# Designing a minibinder against an Achromobacter cupin domain

## The target and the starting design

The target is the (S)-ureidoglycine aminohydrolase cupin domain-containing protein from Achromobacter, a member of a family built around a compact beta barrel. Every structure and every outcome below is computed by a model; none has been tested in the laboratory, so whether any of these designs binds is unknown.

Target sequence: MPDNNARLIRFNGGPMVDPVPGKPKQPLTGDASFLSVKAFDHQKARAGVWESTAGTFQANNAGYIEFGYIVEGACRLVDPDGTVHALEVGDAFVMPEGYSGRWEVDQAVKKIYFISVTQ

The binder is an 80-residue minibinder made mostly of helices.

Starting design: SEEEEIEELREEALAVARYLLPEVRGTPLYEKARKARERAERAGSPEELRRIIRYLVELFLESPRNEVPDPVLEIKEKHQ

The predicted pose of the binder on its target:
Amino acid sequence: MPDNNARLIRFNGGPMVDPVPGKPKQPLTGDASFLSVKAFDHQKARAGVWESTAGTFQANNAGYIEFGYIVEGACRLVDPDGTVHALEVGDAFVMPEGYSGRWEVDQAVKKIYFISVTQ
Amino acid sequence: SEEEEIEELREEALAVARYLLPEVRGTPLYEKARKARERAERAGSPEELRRIIRYLVELFLESPRNEVPDPVLEIKEKHQ
């Protein structure tokens, strides 16, 4: 049944308010540091803004599907077979459930994202 | 004082749980995390709370999340 009390949640890729700093769980090279703001945090889905400084680190989407959209900077996502996907401002991408690859960030990158929890 | 130490450790345990529970909802780890939070809420000794903190951090690292928030990492390093 639809939720008649549901409200629109707005967010954007502008300056972050009270971001949570973090680190990759599986760094590979460099010392990437993250800043994140969760705009929406629900049992079935999350949405927000994330940024990283330079470094490379694993990408693992066990248990969820992620849509992302680059709003600043650039990066690469590299598939397990070595295929390289260069992503720049304005590029959208989907990491399907179970996607396993790596992020490569030469200077910095910022994205907005939506994550659908599949389990 | 020991009482102050207990409350500081309780706050650390509950901080890890606040990051952890949303990330494990809908997974087998959820009930383990929820029960550990309940134990932290009622624990009465520093040793018990340190054990609970380490367990909550282990659950966080086991979860599917790709990143570790700095507050969780700081607590992990403090209680290694």

It meets the target through two stretches. The first is the end of helix 1 and the loop after it: the binder's Glu23 forms salt bridges with target Lys38 and Arg46, though it also lies near the like-charged Asp41, and the binder's Arg25 rests against target Gln43. The second runs from the end of helix 3 through a loop and a short strand into helix 4. Here the backbones of Phe60, Ser63, Arg65 and Asn66 hydrogen-bond to target Lys25, Val68 pairs with target Lys23, and Asp70 sits at target Pro21. Asn66 also reaches target Asn60 and Tyr64, while Glu67 lies against target Phe34.

Each mutant below carries one change to the working design, meaning the best design so far.

## S63Q

Ser63 lies in the loop after helix 3, where its backbone hydrogen-bonds to target Lys25. The change puts a longer polar side chain there.

It is predicted to be harmless, with no real gain, and the working design stays as it was. Gln63 keeps the backbone bond. Nearby, Leu61 gains a backbone bond to target Lys25 while Phe60 loses one. Since the old contact never used the side chain, its replacement plausibly matters little.

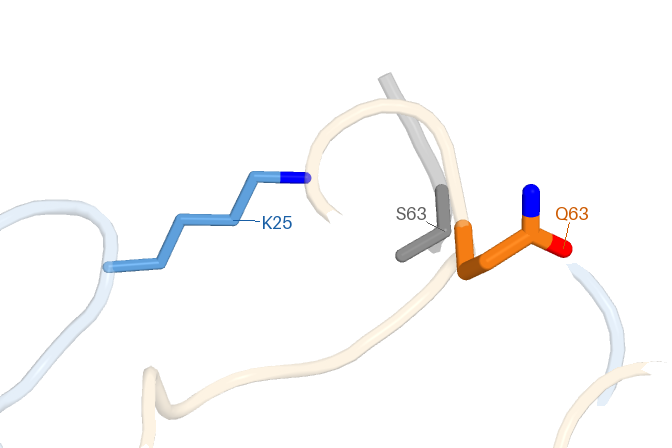
Close-up of S63Q beside target Lys25, with the old side chain in gray, the new one orange and the target's residues blue. Dashes in these pictures mark polar contacts in a single prediction; the discussion ignores those that don't recur across predictions.

## R25K

The binder's Arg25 sits in the loop after helix 1, against target Gln43. Lysine keeps the positive charge but has a slimmer end.

Computed binding is essentially unchanged, and the arginine stays. The new lysine makes only slight contact with target Gln43 and Val117. Keeping the charge may be why so little changes.

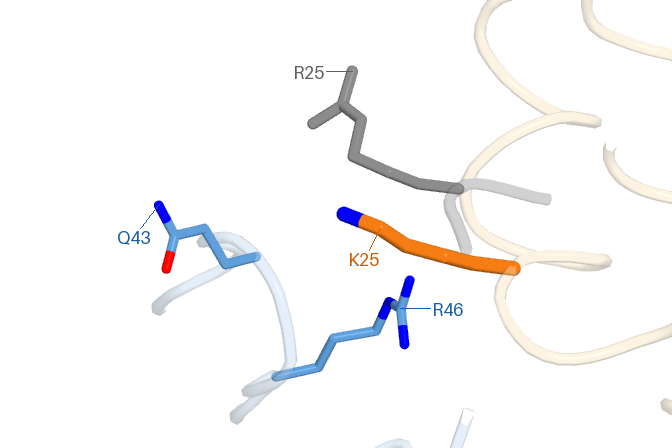
Close-up of R25K, with target Gln43 and Arg46.

## V24A

Val24 is near the end of helix 1, between two residues that touch the target, yet it makes no lasting contact itself. Alanine trims it to a single methyl group.

Predicted affinity is about the same, and valine is kept. Ala24 makes no lasting contact either, which fits a position that adds little directly to the interface.

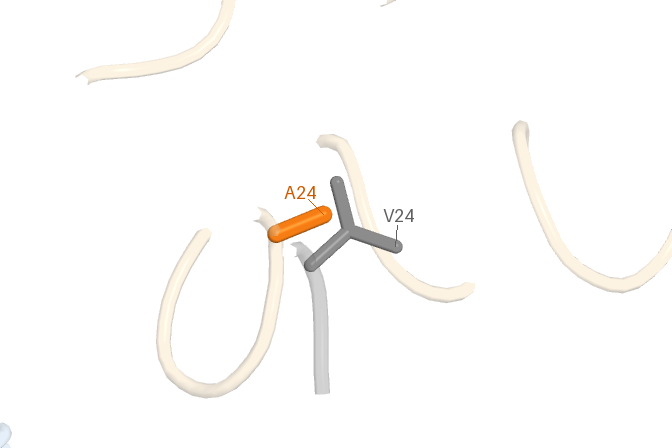
Close-up of V24A, where no target residue is close enough to be drawn.

## E23R

Glu23, in helix 1, holds salt bridges with target Lys38 and Arg46 and lies close to target Asp41. The change reverses its charge.

The mutant is predicted to bind worse, so Glu23 stays in the working design. The model no longer places the binder with confidence, and new contacts can't be read. A likely reason is that arginine brings a positive charge towards Lys38 and Arg46, which nearby Asp41 doesn't make up for.

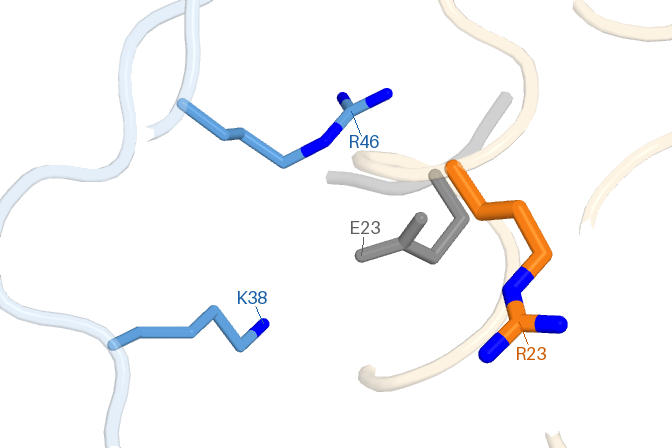
Close-up of E23R, with target Lys38 and Arg46.

## N66K

Asn66, in the loop just before the strand, is among the busiest binder residues. Its backbone pairs with that of target Lys25, and its side chain hydrogen-bonds to the backbone of target Asn60 and to target Tyr64. Lysine is longer and positively charged.

Predicted affinity is lower, and the change is dropped. Confidence in the binder's placement is lost, so the lysine's contacts are unknown. Lysine probably can't stand in for asparagine's compact, neutral amide.

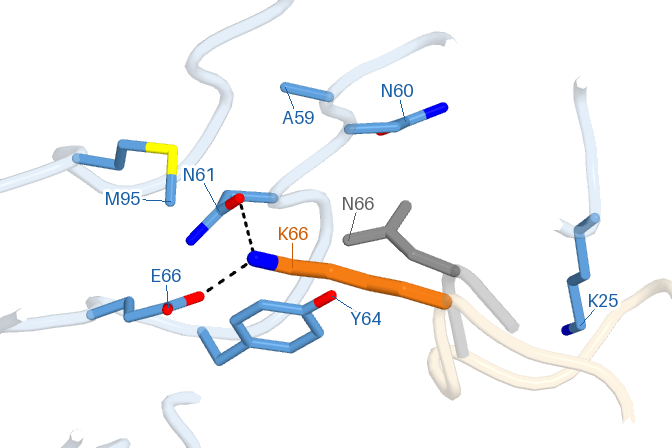
Close-up of N66K, with target Lys25, Asn60 and Tyr64 among the residues drawn.

## N66G

The same asparagine now becomes glycine, which has no side chain to offer target Asn60 or Tyr64.

This is predicted to be very harmful, and Asn66 remains. Again the model finds no placement it trusts. Both replacements at this position remove the asparagine amide, so its hydrogen bonds plausibly matter to the predicted interface.

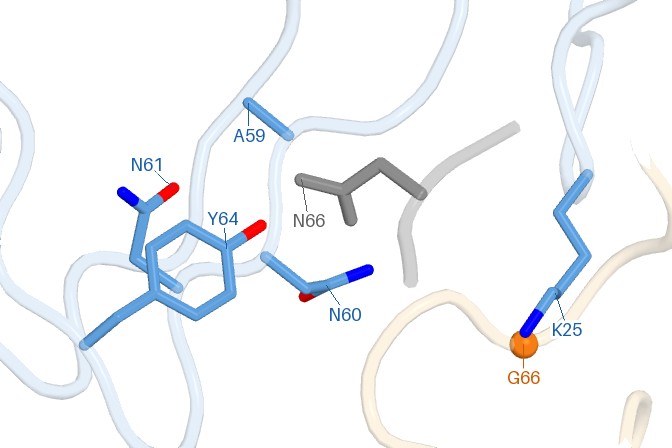
Close-up of N66G, the mutant laid onto the earlier design's pose, with target Lys25, Asn60 and Tyr64 among the residues drawn.

## P64A

Pro64 precedes Arg65 in the same loop and has only light contact with target Lys25, Asn60, Ala62 and Tyr64. Alanine is smaller and leaves the backbone freer.

Computed binding goes down sharply, and the proline is retained. No confident placement survives. The light contacts don't explain so large a drop; a looser loop is one possibility, but nothing here tests it.

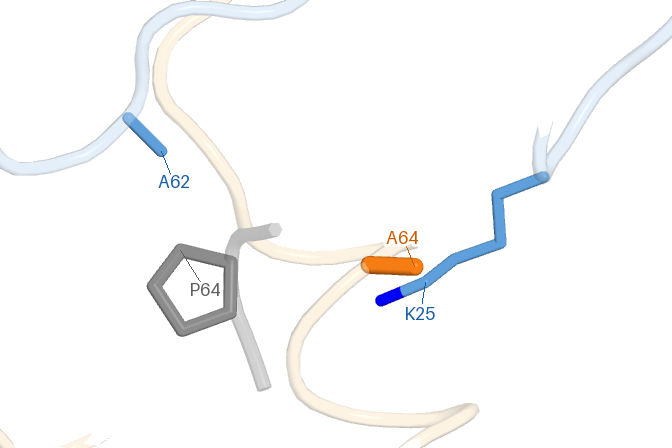
Close-up of P64A, the mutant laid onto the earlier design's pose, with target Lys25 and Ala62.

## K32R

Lys32 is in helix 2 and has no lasting contact with the target. Arginine preserves its charge.

The change is predicted to be harmless, with binding about level, and the working design is untouched. Arg32 makes no lasting contact either, as might be expected of a like-for-like swap away from the interface.

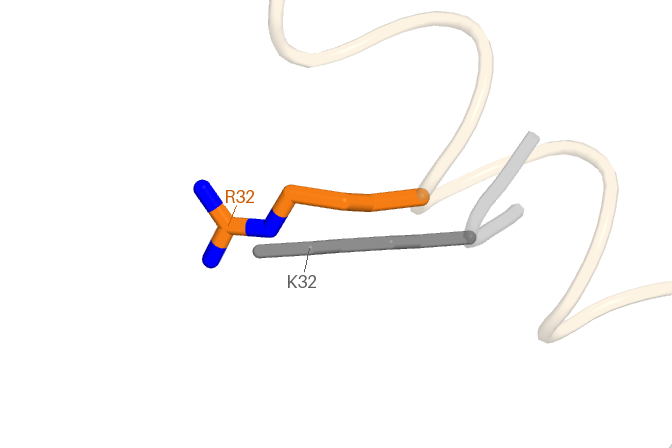
Close-up of K32R, where no target residue is close enough to be drawn.

## R65F

Arg65 is in the loop between Pro64 and Asn66. Its backbone hydrogen-bonds to target Lys25, but its long charged side chain has no listed contact. Phenylalanine swaps that charge for a flat, greasy ring.

The mutant is predicted to bind far better, and it becomes the working design. Phe65 keeps the backbone bond and now rests against target Arg46, Tyr64 and Ile115. Around it, the backbone of the binder's Arg25 bonds to target Arg46, and Pro64 settles on target Tyr64. The gain probably comes from an aromatic, hydrophobic side chain filling a site the arginine left unused.

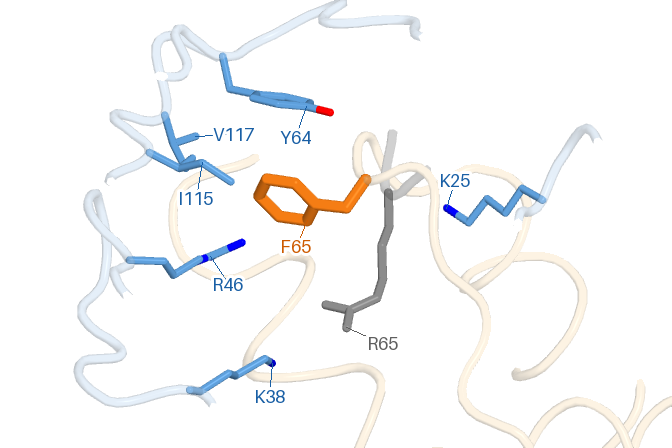
Close-up of R65F, with target Lys25, Arg46, Tyr64, Ile115 and Val117 among the residues drawn.

## D70I

Asp70 opens helix 4. Its backbone pairs with target Pro21, which it also touches, and its side chain forms a salt bridge with target Lys23. Isoleucine gives up the charge for a hydrophobic side chain.

Computed binding barely moves, and the working design keeps its aspartate. Ile70 retains the backbone pairing and touches target Pro21, Gly22 and Lys23, while Pro69 gains contact with target Val20. The added hydrophobic contact may offset the lost salt bridge.

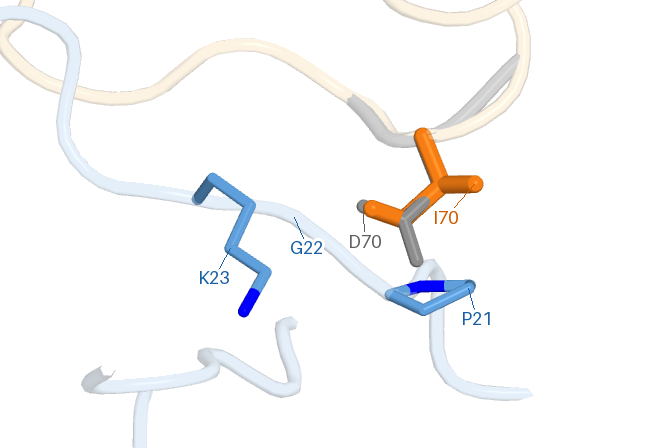
Close-up of D70I, with target Pro21, Gly22 and Lys23.

## E67L

Glu67 is in the short strand, against target Phe34 and hydrogen-bonded to target Ser36. Leucine is similar in size but can't make that hydrogen bond.

Predicted affinity falls, and Glu67 stays. Leu67 still lies against Phe34, but the bond to Ser36 is gone. Next door, Asn66 loses its backbone pairing with target Lys25 and its bonds to target Asn60 and Tyr64, gaining only a side-chain bond to Lys25's backbone. Lost polar contacts are the likely cost, and new touches elsewhere, such as Pro28 on target Gln119, don't make up for it.

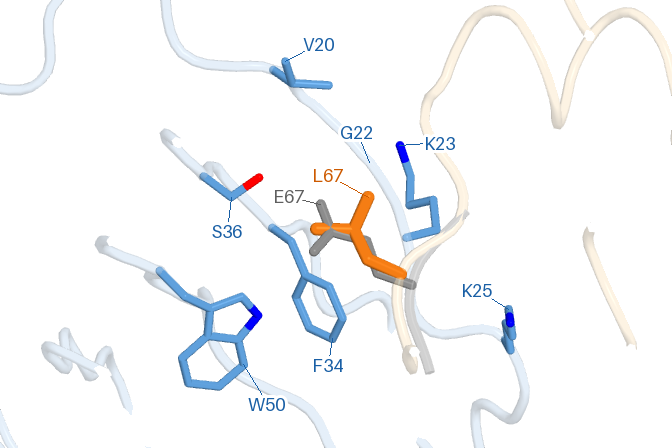
Close-up of E67L, with target Lys25, Phe34 and Ser36 among the residues drawn.

## R34K

Arg34 is another helix 2 residue with no lasting target contact, and lysine keeps its positive charge.

The model sees no meaningful difference, so the change is predicted to be harmless and isn't carried forward. Lys34 makes no lasting contact, consistent with a conservative swap away from the target.

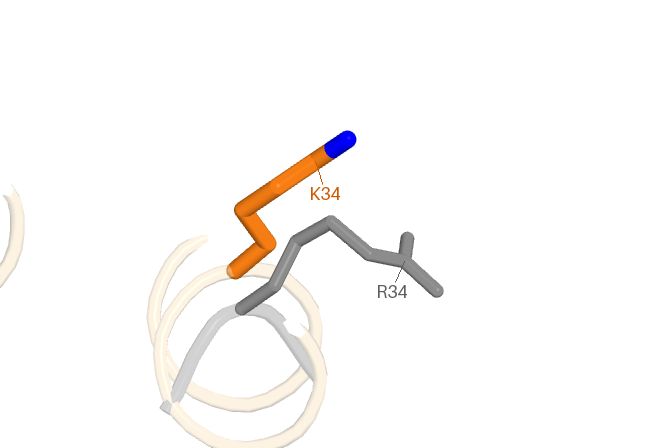
Close-up of R34K, where no target residue is close enough to be drawn.

## V68Q

Val68 is in the short strand. Its backbone pairs with target Lys23, and it rests against target Lys25. Glutamine is longer and polar.

The mutant is predicted to bind worse, and valine is kept. This happens even though Gln68 preserves both contacts and adds a side-chain hydrogen bond to the backbone of target Pro24. Leu73, in helix 4, loses its contact with target Lys23. An extra hydrogen bond evidently isn't enough here; the loss of a hydrophobic side chain may be part of the cost.

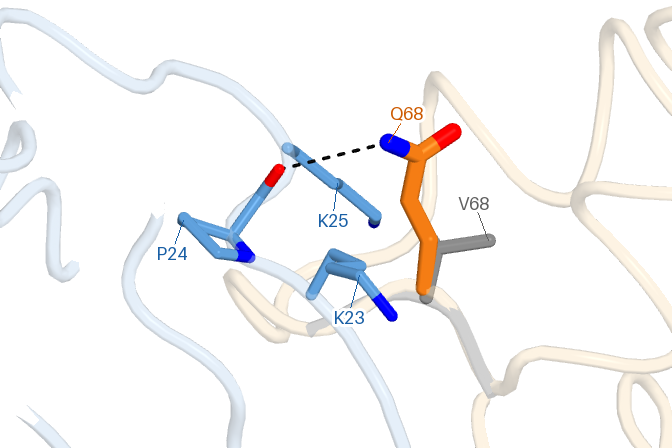
Close-up of V68Q, with target Lys23, Pro24 and Lys25.

## P64N

Pro64 now sits beside Phe65 and lies against target Tyr64. Asparagine replaces its ring with a polar amide.

Predicted affinity holds about steady, and proline stays in the working design. Asn64 still touches Tyr64 and adds a side-chain hydrogen bond to the backbone of target Ala62, which may compensate for losing the proline. The earlier alanine change was made before Phe65 was present, so the two results aren't directly comparable.

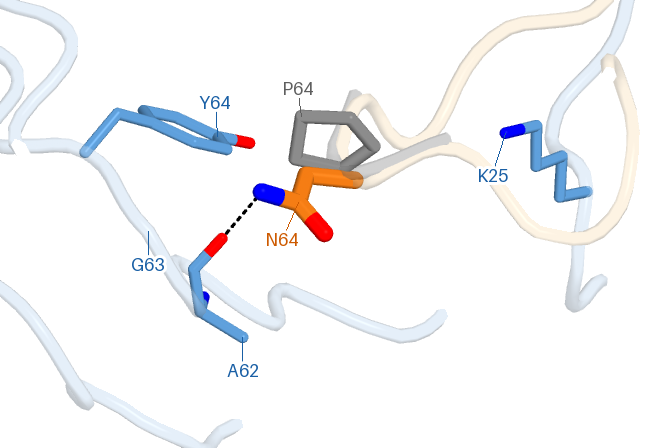
Close-up of P64N, with target Lys25, Ala62, Gly63 and Tyr64.

## D70Y

Asp70 is tried again, with its backbone pairing to target Pro21 and its salt bridge to target Lys23 as before. Tyrosine is uncharged and much bulkier.

This time the change is predicted to be harmful, and aspartate stays. Tyr70 keeps its contacts with Pro21 but has none listed with Lys23, and the backbone bond from the binder's Arg25 to target Arg46 disappears. Isoleucine also gave up the salt bridge without a penalty, so tyrosine's bulk is the likelier problem.

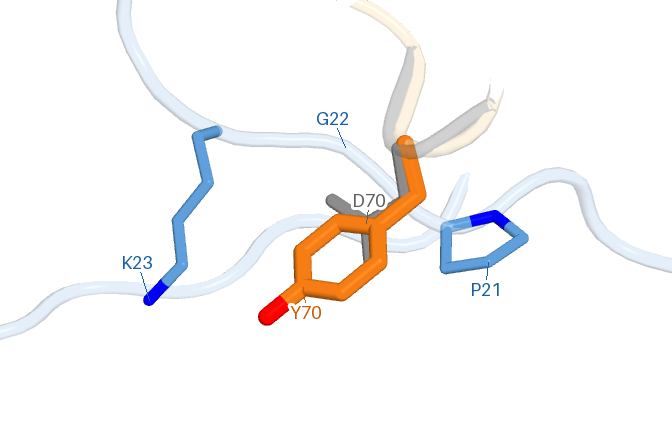
Close-up of D70Y, with target Pro21, Gly22 and Lys23.

## F65W

Phe65 lies against target Arg46, Tyr64 and Ile115, with its backbone bonded to target Lys25. Tryptophan is also aromatic, but larger.

The mutant is predicted to bind worse, and Phe65 holds its place. Trp65 keeps every one of those contacts, and Glu23 even gains a salt bridge with target Arg46, while the binder's Arg25 loses its backbone bond there. The contacts don't fully explain the drop; the larger ring may simply fit less well.

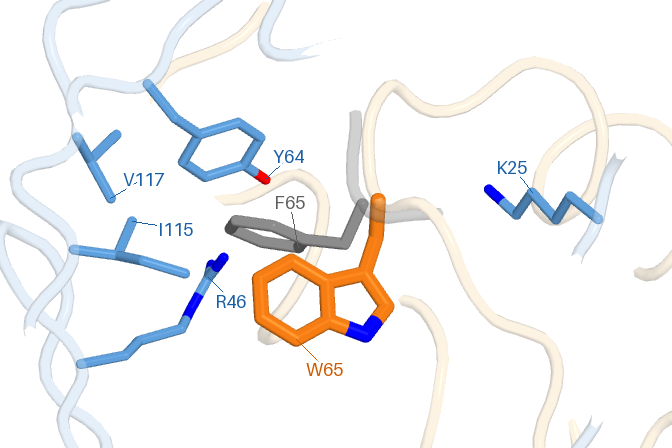
Close-up of F65W, with target Arg46, Tyr64, Ile115 and Val117 among the residues drawn.

## F65H

Histidine at the same position has a smaller, more polar ring.

Computed binding drops a great deal, and phenylalanine remains. His65 keeps only the backbone bond to target Lys25; its contacts with Arg46, Tyr64 and Ile115 vanish, as does the binder Arg25 bond to Arg46. A more polar ring is probably a poor substitute in this partly hydrophobic site.

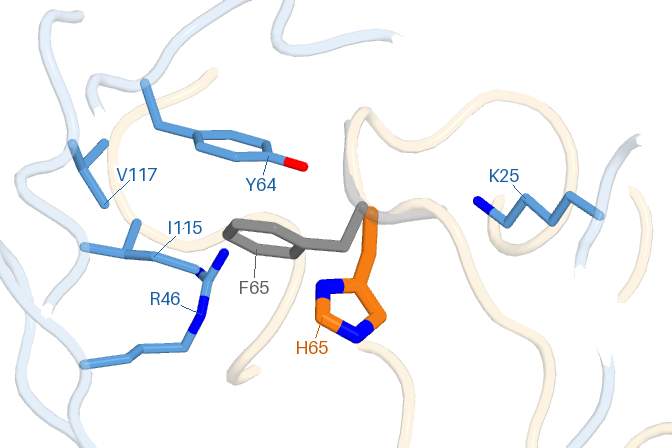
Close-up of F65H, with target Arg46, Tyr64, Ile115 and Val117 among the residues drawn.

## P22W

Pro22 is near the end of helix 1, where its backbone hydrogen-bonds to target Arg46. Tryptophan puts a large aromatic side chain beside a charged patch of the target.

The change is predicted to be helpful, and the mutant becomes the working design. Trp22 keeps the backbone bond, spreads over target Lys38, Asp41 and Arg46, and hydrogen-bonds to Asp41. Its size and its ability to hydrogen-bond probably both contribute.

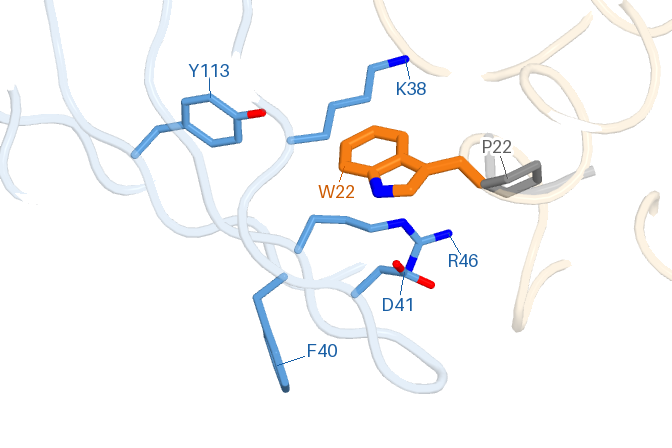
Close-up of P22W, with target Lys38, Asp41 and Arg46 among the residues drawn.

## The final design

The P22W mutant is the overall best. It differs from the starting design by R65F and P22W, and is predicted to bind far better than that start.

Final design: SEEEEIEELREEALAVARYLLWEVRGTPLYEKARKARERAERAGSPEELRRIIRYLVELFLESPFNEVPDPVLEIKEKHQ

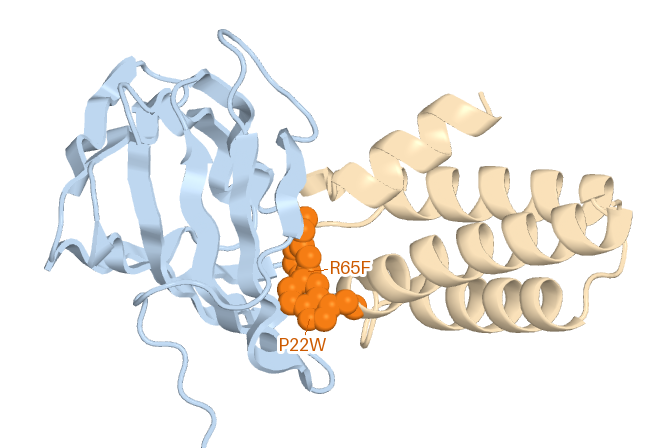
The whole final complex, with the target in pale blue, the binder in pale orange and the side chains that differ from the start as orange spheres.

## What this target wants from a binder

The predictions favor a large aromatic side chain at two binder positions. At 65, phenylalanine suits the site formed by target Arg46, Tyr64, Ile115 and Val117; arginine, tryptophan and histidine all do worse. At 22, tryptophan over target Lys38, Asp41 and Arg46 is favored over proline, though this was tried only with Phe65 already present.

Around these, polar and charged partners matter. The predictions favor a negative charge at 23, facing target Lys38, and asparagine at 66, where neither lysine nor glycine is tolerated. They favor glutamate over leucine at 67, near target Phe34 and Ser36, and valine over glutamine at 68.

Other positions are more forgiving. Position 70 accepts aspartate or isoleucine but not tyrosine. Position 64 takes proline or asparagine when Phe65 is present; alanine fails without it, and is untested with it. The single changes tried at 24, 25, 32, 34 and 63 make little difference.

What to avoid, then, is a positive charge at 23, the loss of asparagine at 66, a polar ring at 65, and the assumption that a bigger side chain or an extra hydrogen bond must help: F65W, D70Y and V68Q all argue against it.